The target is a Double-GTPase 1 domain-containing protein from Pseudomonadota.

Target sequence: MNRKSIILVGGPDSGKSNYVGRLWAALKAGKGQLKRAGMPQNIEYVESICENLLQGEFAGRTDTNTERQDFCVPLKLEQSNNPTELIVPDFTGELWRDAVKNSDIPREWLDTLESAEGALLFVRVLSPLNVQPLDWVATRGALSFIGEGNEEVELPTQVILCELLRLLQQRLSVRPGGEKPRVAVVVTAWDKLDAASQEAGPQAYLRRQFPLFAGALEDVQRVEARVYGVTIVGGDLQYDLEFQEKYQSMIMAESGSVTLERDGAWYQDADVTIPVAWAIGV

The starting design is an 87-residue minibinder: MKFDFDDDDDDLEDAIKDFLKFFARYSKEIIEFFKEFGMFKMLRELIFEFENDDDDDDDEAKRQLVQFLKNAMIFFKFLLRRKRRRR

Co-folded model of the target and the binder:
């Protein structure tokens, strides 16, 4: 049995759980590059993520968080005599932020990262948790506290993303045949941008909003990276649970999209499994 | 949002000067990290875009460069602290 694990990386509210729910819906529908061949090991957990997505909520916004559980689903692959299981370990966004801040990464986490086929690194458009130094006084203040060994300084989002990318480059294993491991950067809530920004593509968005991270990403040495824009219909900020939004969320779960680069241009595709398929080498 | 500085080249110039002083003090360590990530390339591209006055949004090119410098100094200070204590 082939086991292909993919690590979802990103801070809180980055869209990871919503993407997992949307991914499961796409695997059930069976219309994308990745299709399920059976039920997940823990169907109740996976279905609860999907139900929260359909109601316009995501797991980080409710008080119903349960124990950590991996998302494991058998895949139907077209070369097919070897059964393949997709494994998505359940690490929260707070765990990733704490790992960056404390420089203490549990051994189990490192083992999981080093055994992964690839990673998805999540960046949410217009995240309310986005931290940036807004002025020079705050910037010089942050430099003073970091230099004094004060760990209480909240790191800007770009810095966290750069450190996560650094960790991925250091820890992901070289693929069979000596190929670089793959990191799919998933810019979630893509539909929140105006049409001109969407047409310019997610790489241009990263350069505009996170130029330090975009620079690090565009010149990676030890991984192969691609940038995707992802629309998870109705999952962004529908905290007012209007009946109409629940209804629209059901429709949106059937119509999400991925923006990807083809031949130097940005295109939309209905298959939200594409970033995972690419990252695991399918 | 408060205005730290006027919307001008003086704020950017101060950010560049502070970055260069920080870089000069920690150059060996910063060079090692910048080579790993290639961040000098993006810095050069942002400076080039700002100096060539792309016309679409001079304020945006300036904003991107300032954001790059602010975050770079914070990131490198963070990495330097970790290198001294944990590596």
């Amino acid at each position: 049995m082939n086991r292909k694990s993919i690590i979802l990386v990103g801070g809180p509210d980055s869209g990871k759980s919503n993407y997992v729910g949307r991914l499961w819906a796409a695997l059930k529908a069976g219309k994308g590059q990745l299709k399920r061949a059976g039920m997940p090991q823990n169907i109740e957990y996976v279905e609860s993520i999907c139900e929260n997505l359909l109601q316009g909520e995501f797991a980080g916004r409710t008080d119903t968080n349960t124990e950590r559980q991996d998302f494991c689903v058998p895949l139907k692959l077209e070369q097919s005599n070897n059964p393949t299981e997709l494994i998505v370990p359940d690490f929260t966004g707070e765990l990733w932020r704490d790992a960056v801040k404390n420089s203490d990464i549990p051994r189990e986490w490192l083992d999981t990262l080093e055994s992964a086929e690839g990673a998805l690194l999540f960046v949410r458009v217009l995240s309310p948790l986005n931290v940036q130094p807004l002025d020079w006084v705050a910037t010089r203040g942050a430099l003073s506290f970091i230099g004094e060994g004060n760990e209480e300084v909240e790191l800007p989002t770009q810095v966290i993303l750069c450190e996560l990318l650094r960790l991925l480059q250091q820890r992901l294993s070289v693929r069979p045949g000596g190929e670089k491991p793959r990191v799919a950067v998933v810019v979630t809530a893509w539909d929140k941008l105006d049409a001109a920004s969407q047409e310019a593509g997610p790489q241009a968005y990263l350069r505009r909003q996170f130029p330090l991270f975009a620079g690090a990403l565009e010149d990676v040495q030890r991984v192969e990276a691609r940038v995707y824009g992802v629309t998870i219909v109705g999952g962004d900020l529908q905290y007012d649970l209007e009946f109409q939004e629940k209804y629209q969320s059901m429709i949106m779960a059937e119509s999400g999209s991925v923006t990807l680069e083809r031949d130097g241009a940005w295109y939309q595709d209905a298959d939200v499994t594409i970033p995972v398929a690419w990252a695991i080498g399918v | 949002m408060k205005f730290d500085f006027d919307d001008d080249d003086d704020d950017l110039e101060d950010a560049i000067k502070d970055f260069l002083k920080f870089f000069a003090r920690y150059s060996k360590e910063i060079i090692e990290f910048f080579k790993e990530f290639g961040m000098f390339k993006m810095l050069r591209e942002l400076i080039f875009e700002f100096e060539n006055d792309d016309d679409d949004d001079d304020d945006e090119a300036k904003r991107q460069l300032v954001q790059f410098l602010k975050n770079a100094m914070i990131f490198f200070k963070f990495l330097l602290r970790r290198k001294r204590r944990r590596r």

The site is mostly helical. Target residues P133, V159, P211 and L212 form a nonpolar patch, flanked by W136 and L143 and by the charged E163, R166, R207 and R208.

All structures and binding outcomes here are computational predictions, and none has been measured. Each round mutates the reference, meaning the best design so far. Residues below belong to the binder unless marked as the target's.

## Round 1

Q: If the E36->N + G38->Q + M42->Q + R82->E variant were made, would it lose grip on the target?

A: Yes, its predicted grip loosens greatly. In the reference, M42 rests against target R207, A214 and G215, and R82 forms a salt bridge with target E163. The variant has no reliable pose. Reversing that charge and making position 42 polar are both plausible causes.

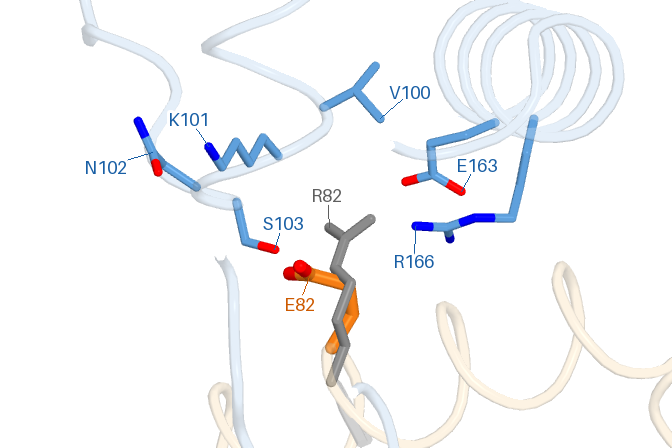
R82->E overlaid on the reference pose near target S103, E163 and R166, with the old side chain gray, the new one orange and target residues blue. Dashes in these pictures mark polar contacts in a single prediction; a bond that most other predictions lack is treated as absent in the text.

## Round 2

Q: Is my colleague right that F37->M + F68->L binds more poorly than the reference?

A: Yes, it is predicted to bind far more poorly. F37 normally lies against target R166, and F68 against target P211 and L212. The variant cannot be placed confidently, perhaps because these surfaces suit phenylalanine's broad, nonpolar ring.

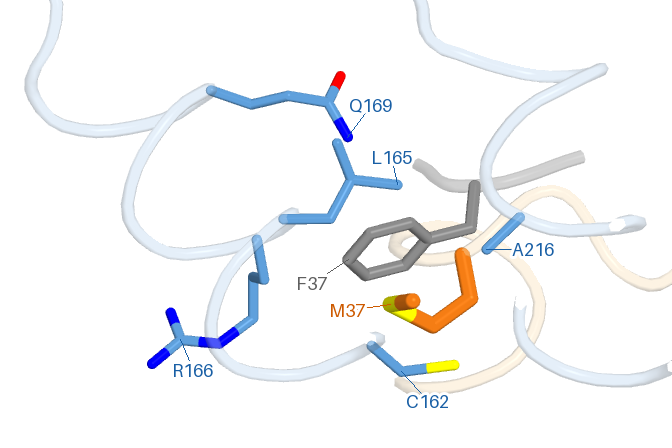
F37->M beside target C162, R166 and Q169.

## Round 3

Q: Does E45->Y + E49->Q + N71->W + L79->Q make a better binder?

A: No, a much worse one is predicted. The mutations remove the charge that pairs E45 with target R207 and the leucine touching target R166. Tryptophan may also crowd the space N71 occupies among target P133, Q158 and L212, though no dependable pose confirms this.

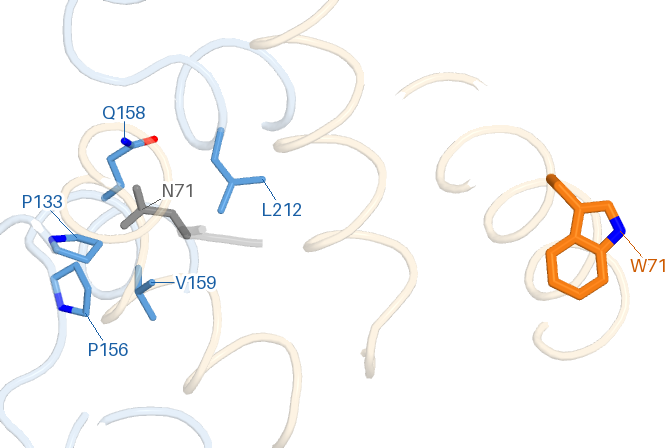
N71->W overlaid on the reference pose among target P133, Q158 and L212.

## Round 4

Q: Does L46->V + M73->E + R81->F + R82->K give better affinity than the reference has?

A: No, computed affinity is far poorer, and the pose is uncertain. M73 covers target W136 and L143, an unlikely home for a carboxylate. Phenylalanine's side chain also cannot hydrogen-bond to the target G149 backbone as R81 does. Either change could contribute.

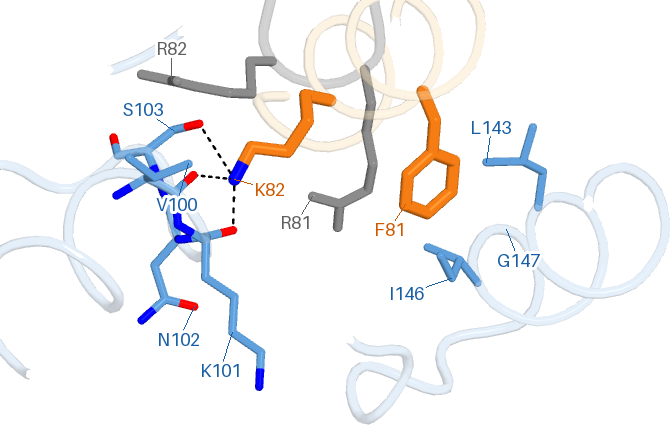
R82->K + R81->F near target S103, L143 and I146.

## Round 5

Q: Were the binder to carry E45->K + E49->M + F78->M + R82->Q, how would it fare?

A: It is predicted to fare worse than the reference. K45 pairs with target E218 but faces the like charge of target R207. M78 gives up target V100 and L155 while gaining V159, and Q82 hydrogen-bonds to target E163 in place of the salt bridge. The pose shifts, costing A15 and D18 their packing against target W136, and D18 its bridge to target R140. The new contacts apparently fail to cover these losses.

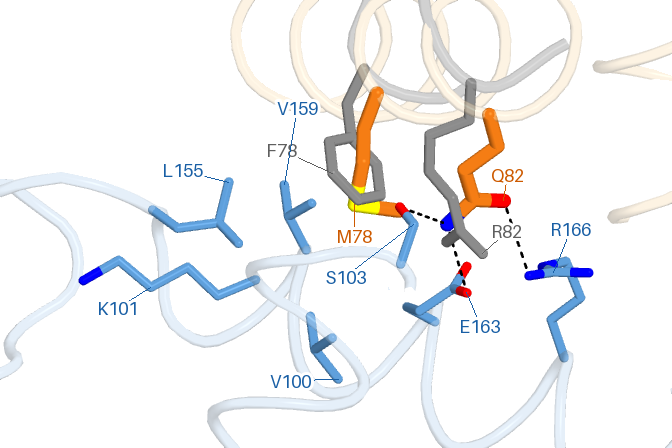
R82->Q + F78->M near target S103, V159 and E163.

## Round 6

Q: Is D4->N + Q64->D an upgrade?

A: No, it is a large predicted downgrade, without a trustworthy pose. In the reference, D4 has no lasting target contact and Q64 leans on target R208. Aspartate might seem to suit an arginine neighbor, so the contacts do not explain this result.

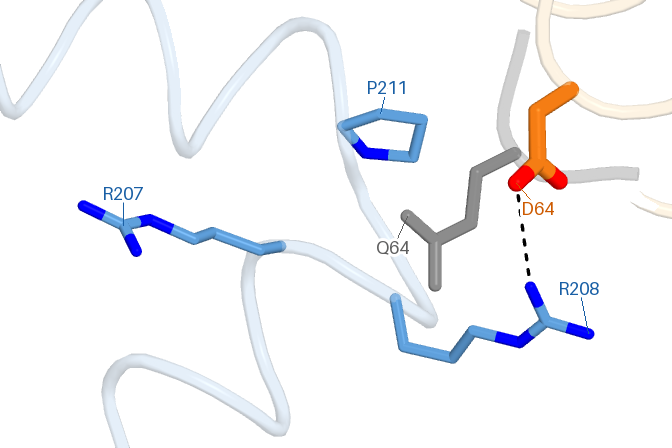
Q64->D beside target R207, R208 and P211.

## Round 7

Q: Would a D14->N + A15->K + R63->K + F68->Y variant lose grip?

A: Yes, its modelled grip loosens sharply. Little A15 sits against target W136, R63 hydrogen-bonds to the target R208 backbone, and F68 covers target P211 and L212. Bulk at 15 or a hydroxyl at 68 may fit badly, but the variant's placement is unresolved.

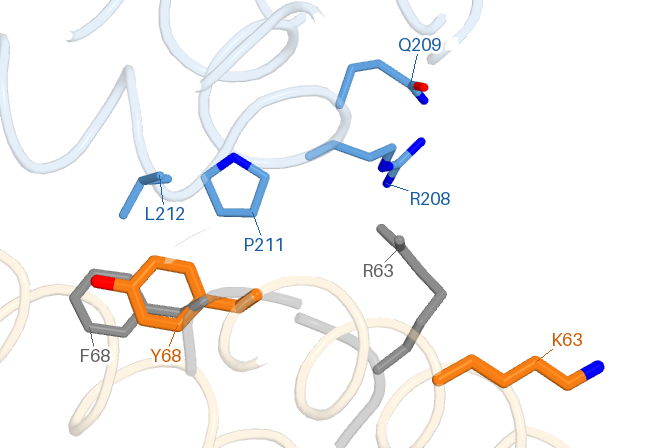
F68->Y + R63->K near target R208, P211 and L212.

## Round 8

Q: My colleague thinks Q67->D binds more poorly than the reference. Is that true?

A: No, it is predicted to bind more strongly. Q67 hydrogen-bonds to the target P133 backbone. D67 bonds to target Q158 instead, while fitting against target P133 and P211. The shorter side chain seems well placed to accept a hydrogen bond from that glutamine's amide. This variant becomes the reference.

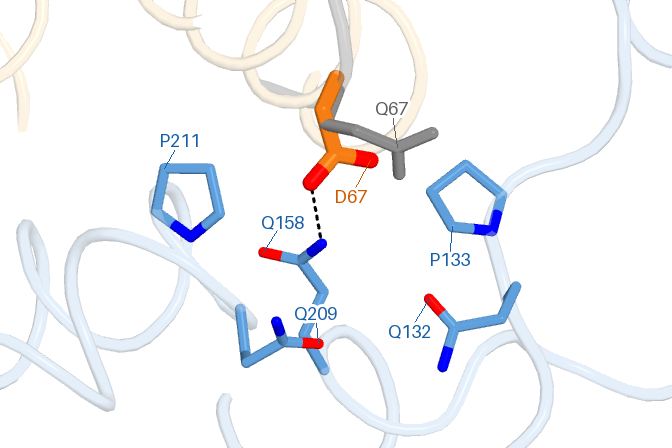
Q67->D among target P133, Q158 and P211.

## Round 9

Q: Does M42->H + D67->T + A72->I + R82->H improve the binder?

A: No, predicted binding is far worse, with no settled pose. The mutations endanger M42's packing, D67's bond to target Q158 and R82's bridge to target E163. Isoleucine at 72 might also crowd target L212. These effects cannot be separated.

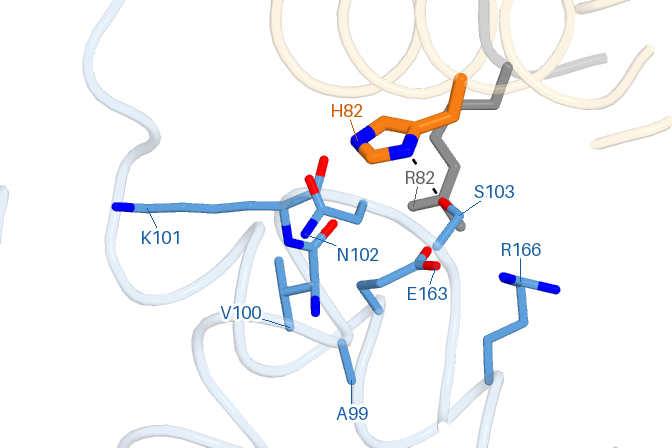
R82->H near target V100, S103 and E163.

## Round 10

Q: Does E36->K + I74->V give better affinity?

A: No, expected affinity is much poorer. E36 only grazes target R166, while I74 nestles against target P156 and V159. Lysine could repel the arginine and valine could leave a gap, although there is no firm pose to check.

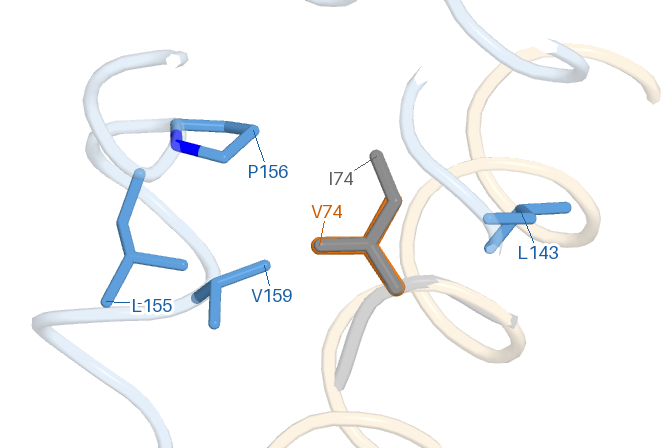
I74->V overlaid on the reference pose beside target P156 and V159.

## Round 11

Q: How would a binder carrying G38->V fare against the target?

A: Far worse than the reference, by prediction, and with no clear docking position. G38 sits in the loop between the first two helices, just brushing target G215 and D219. The turn may need glycine's backbone freedom, or lack room for a branched side chain.

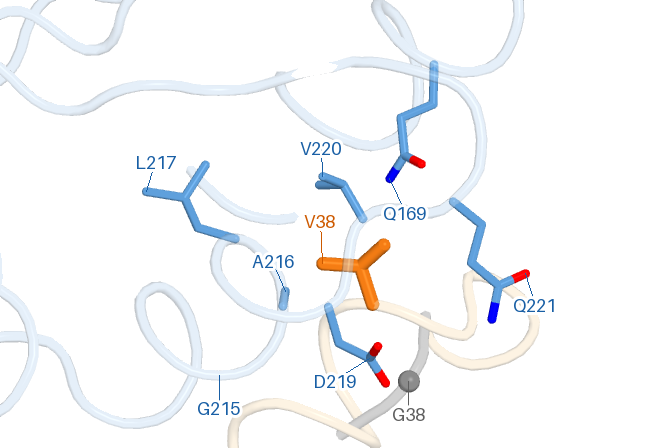
G38->V overlaid on the reference pose near target G215, A216 and D219.

## Round 12

Q: Is R63->E + K70->D + R82->I + R84->Y an upgrade?

A: No, it is a steep computed downgrade. In the reference, R63 and K70 hydrogen-bond to the target backbone at R208 and L134, and R82 engages target S103 and E163. No convincing pose emerges, possibly because the replacements are poorly suited to making those bonds.

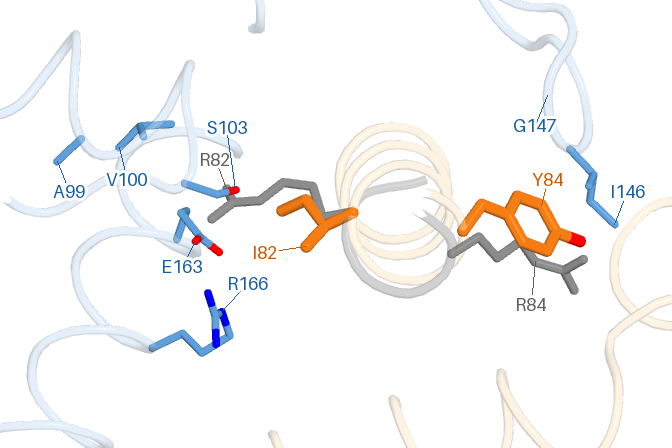
R82->I + R84->Y overlaid on the reference pose near target S103, I146 and E163.

## Round 13

Q: If E45->R + E60->Q + F68->G + F75->L were made, would it lose grip?

A: Yes, its predicted grip is far looser and its placement unclear. F68 and F75 both touch target L212, with F75 also reaching target V159, C162 and E163. Losing both rings probably hollows out the interface, while R45 would confront target R207.

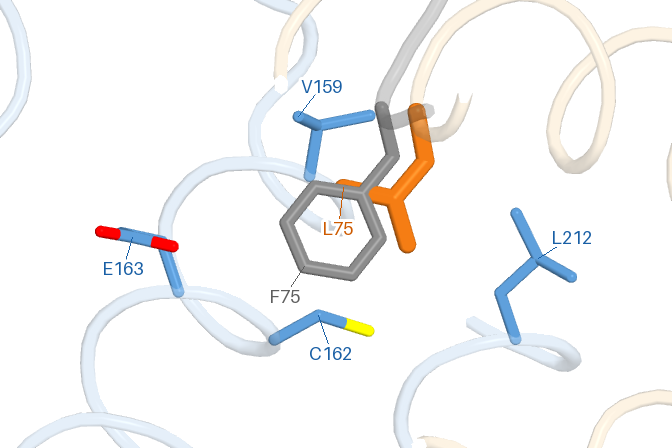
F75->L among target V159, C162, E163 and L212.

## Round 14

Q: Is it true, as my colleague thinks, that E36->P weakens binding?

A: Yes, modelled binding is far weaker, with no credible pose. E36's faint contact with target R166 hardly explains this. Proline lacks a backbone NH, so it may distort the end of the first helix beside F37.

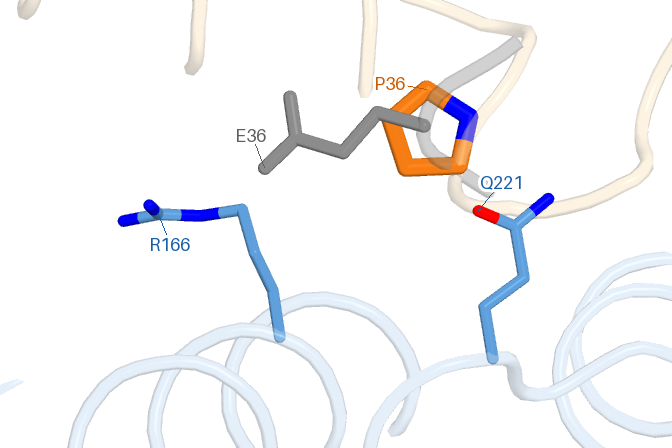
E36->P overlaid on the reference pose near target R166 and Q221.

## Round 15

Q: Does I30->L + F75->Y make a better binder?

A: Yes, it is predicted to. Y75 keeps the ring's contacts with target V159, C162, E163 and L212 and adds a hydrogen bond to E163. Elsewhere, I74 gains target A142 and L143, and R81 gains target I146, while N71 loses target V159, and F78 loses target V100 and E163. The new hydroxyl is a plausible cause, as position 30 makes no steady target contact, but neither mutation is tested alone. Both carry forward.

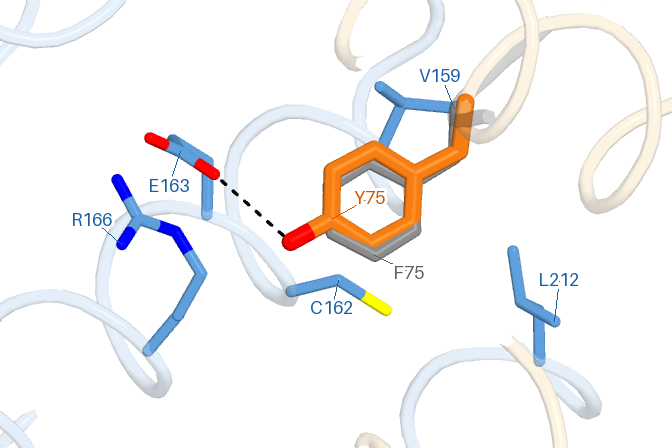
F75->Y among target V159, C162, E163 and L212.

## Round 16

Q: Does M1->S + D18->E + F40->L + K70->L give better affinity than the reference has?

A: Yes, computed affinity is better. L70 retains K70's contacts with target D135 and T139 but drops P133 and W136, while I74 picks up target P133. E18 stays against target W136, losing the hydrogen bond there and the salt bridge to target R140. D14 also loses its packing against target W136, and positions 1 and 40 have no stable target partners.

Leucine may favor the helix, but the contacts do not clearly explain the gain. All four mutations are kept.

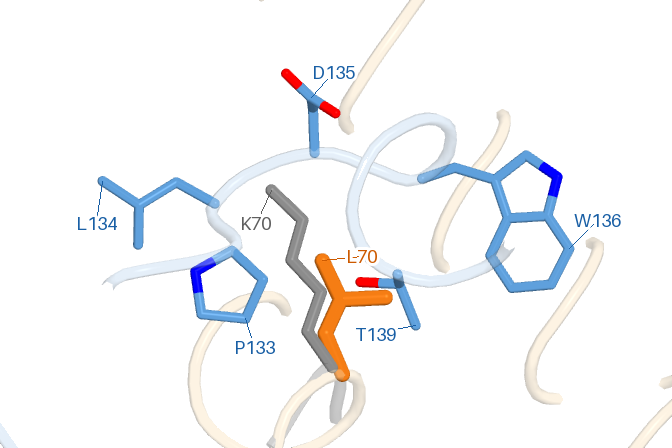
K70->L near target P133, D135, W136 and T139.

## The resulting design

The round 16 variant is the overall best and is predicted to bind far better than the start. It carries M1->S + D18->E + I30->L + F40->L + Q67->D + K70->L + F75->Y.

Final sequence: SKFDFDDDDDDLEDAIKEFLKFFARYSKELIEFFKEFGMLKMLRELIFEFENDDDDDDDEAKRQLVDFLLNAMIYFKFLLRRKRRRR

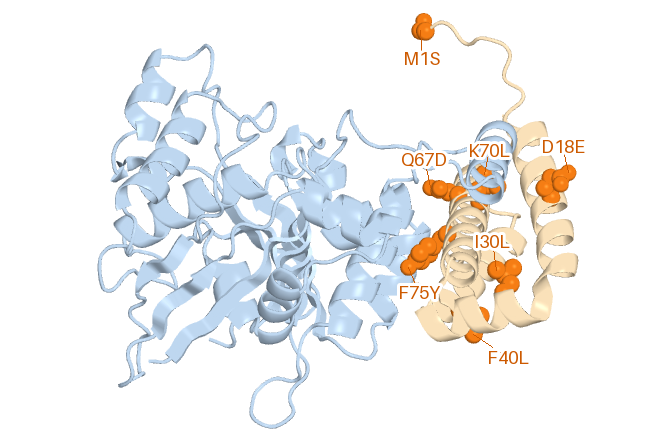
The final complex, with the target pale blue, the binder pale orange and side chains that differ from the start as orange spheres.

The predictions favor a third helix that lays large hydrophobic side chains on the target: F68 on target P211 and L212, I74 by target P133 and P156, Y75 over target V159 and C162, and F78 on target L155. The binder's F37, M39, M42 and M73 extend this surface.

They also favor well-placed polar groups: aspartate at 67 for target Q158, a compact N71 nearby, tyrosine at 75 and arginine at 82 for target E163, E45 for target R207, and R81 for the target backbone at G149 and N150.

The clearest things to avoid are proline at 36 and valine at 38, each very damaging on its own in the predictions. Shrinking the hydrophobic anchors or replacing E45 or R82 also looks unfavorable, though that evidence comes only from combined mutations.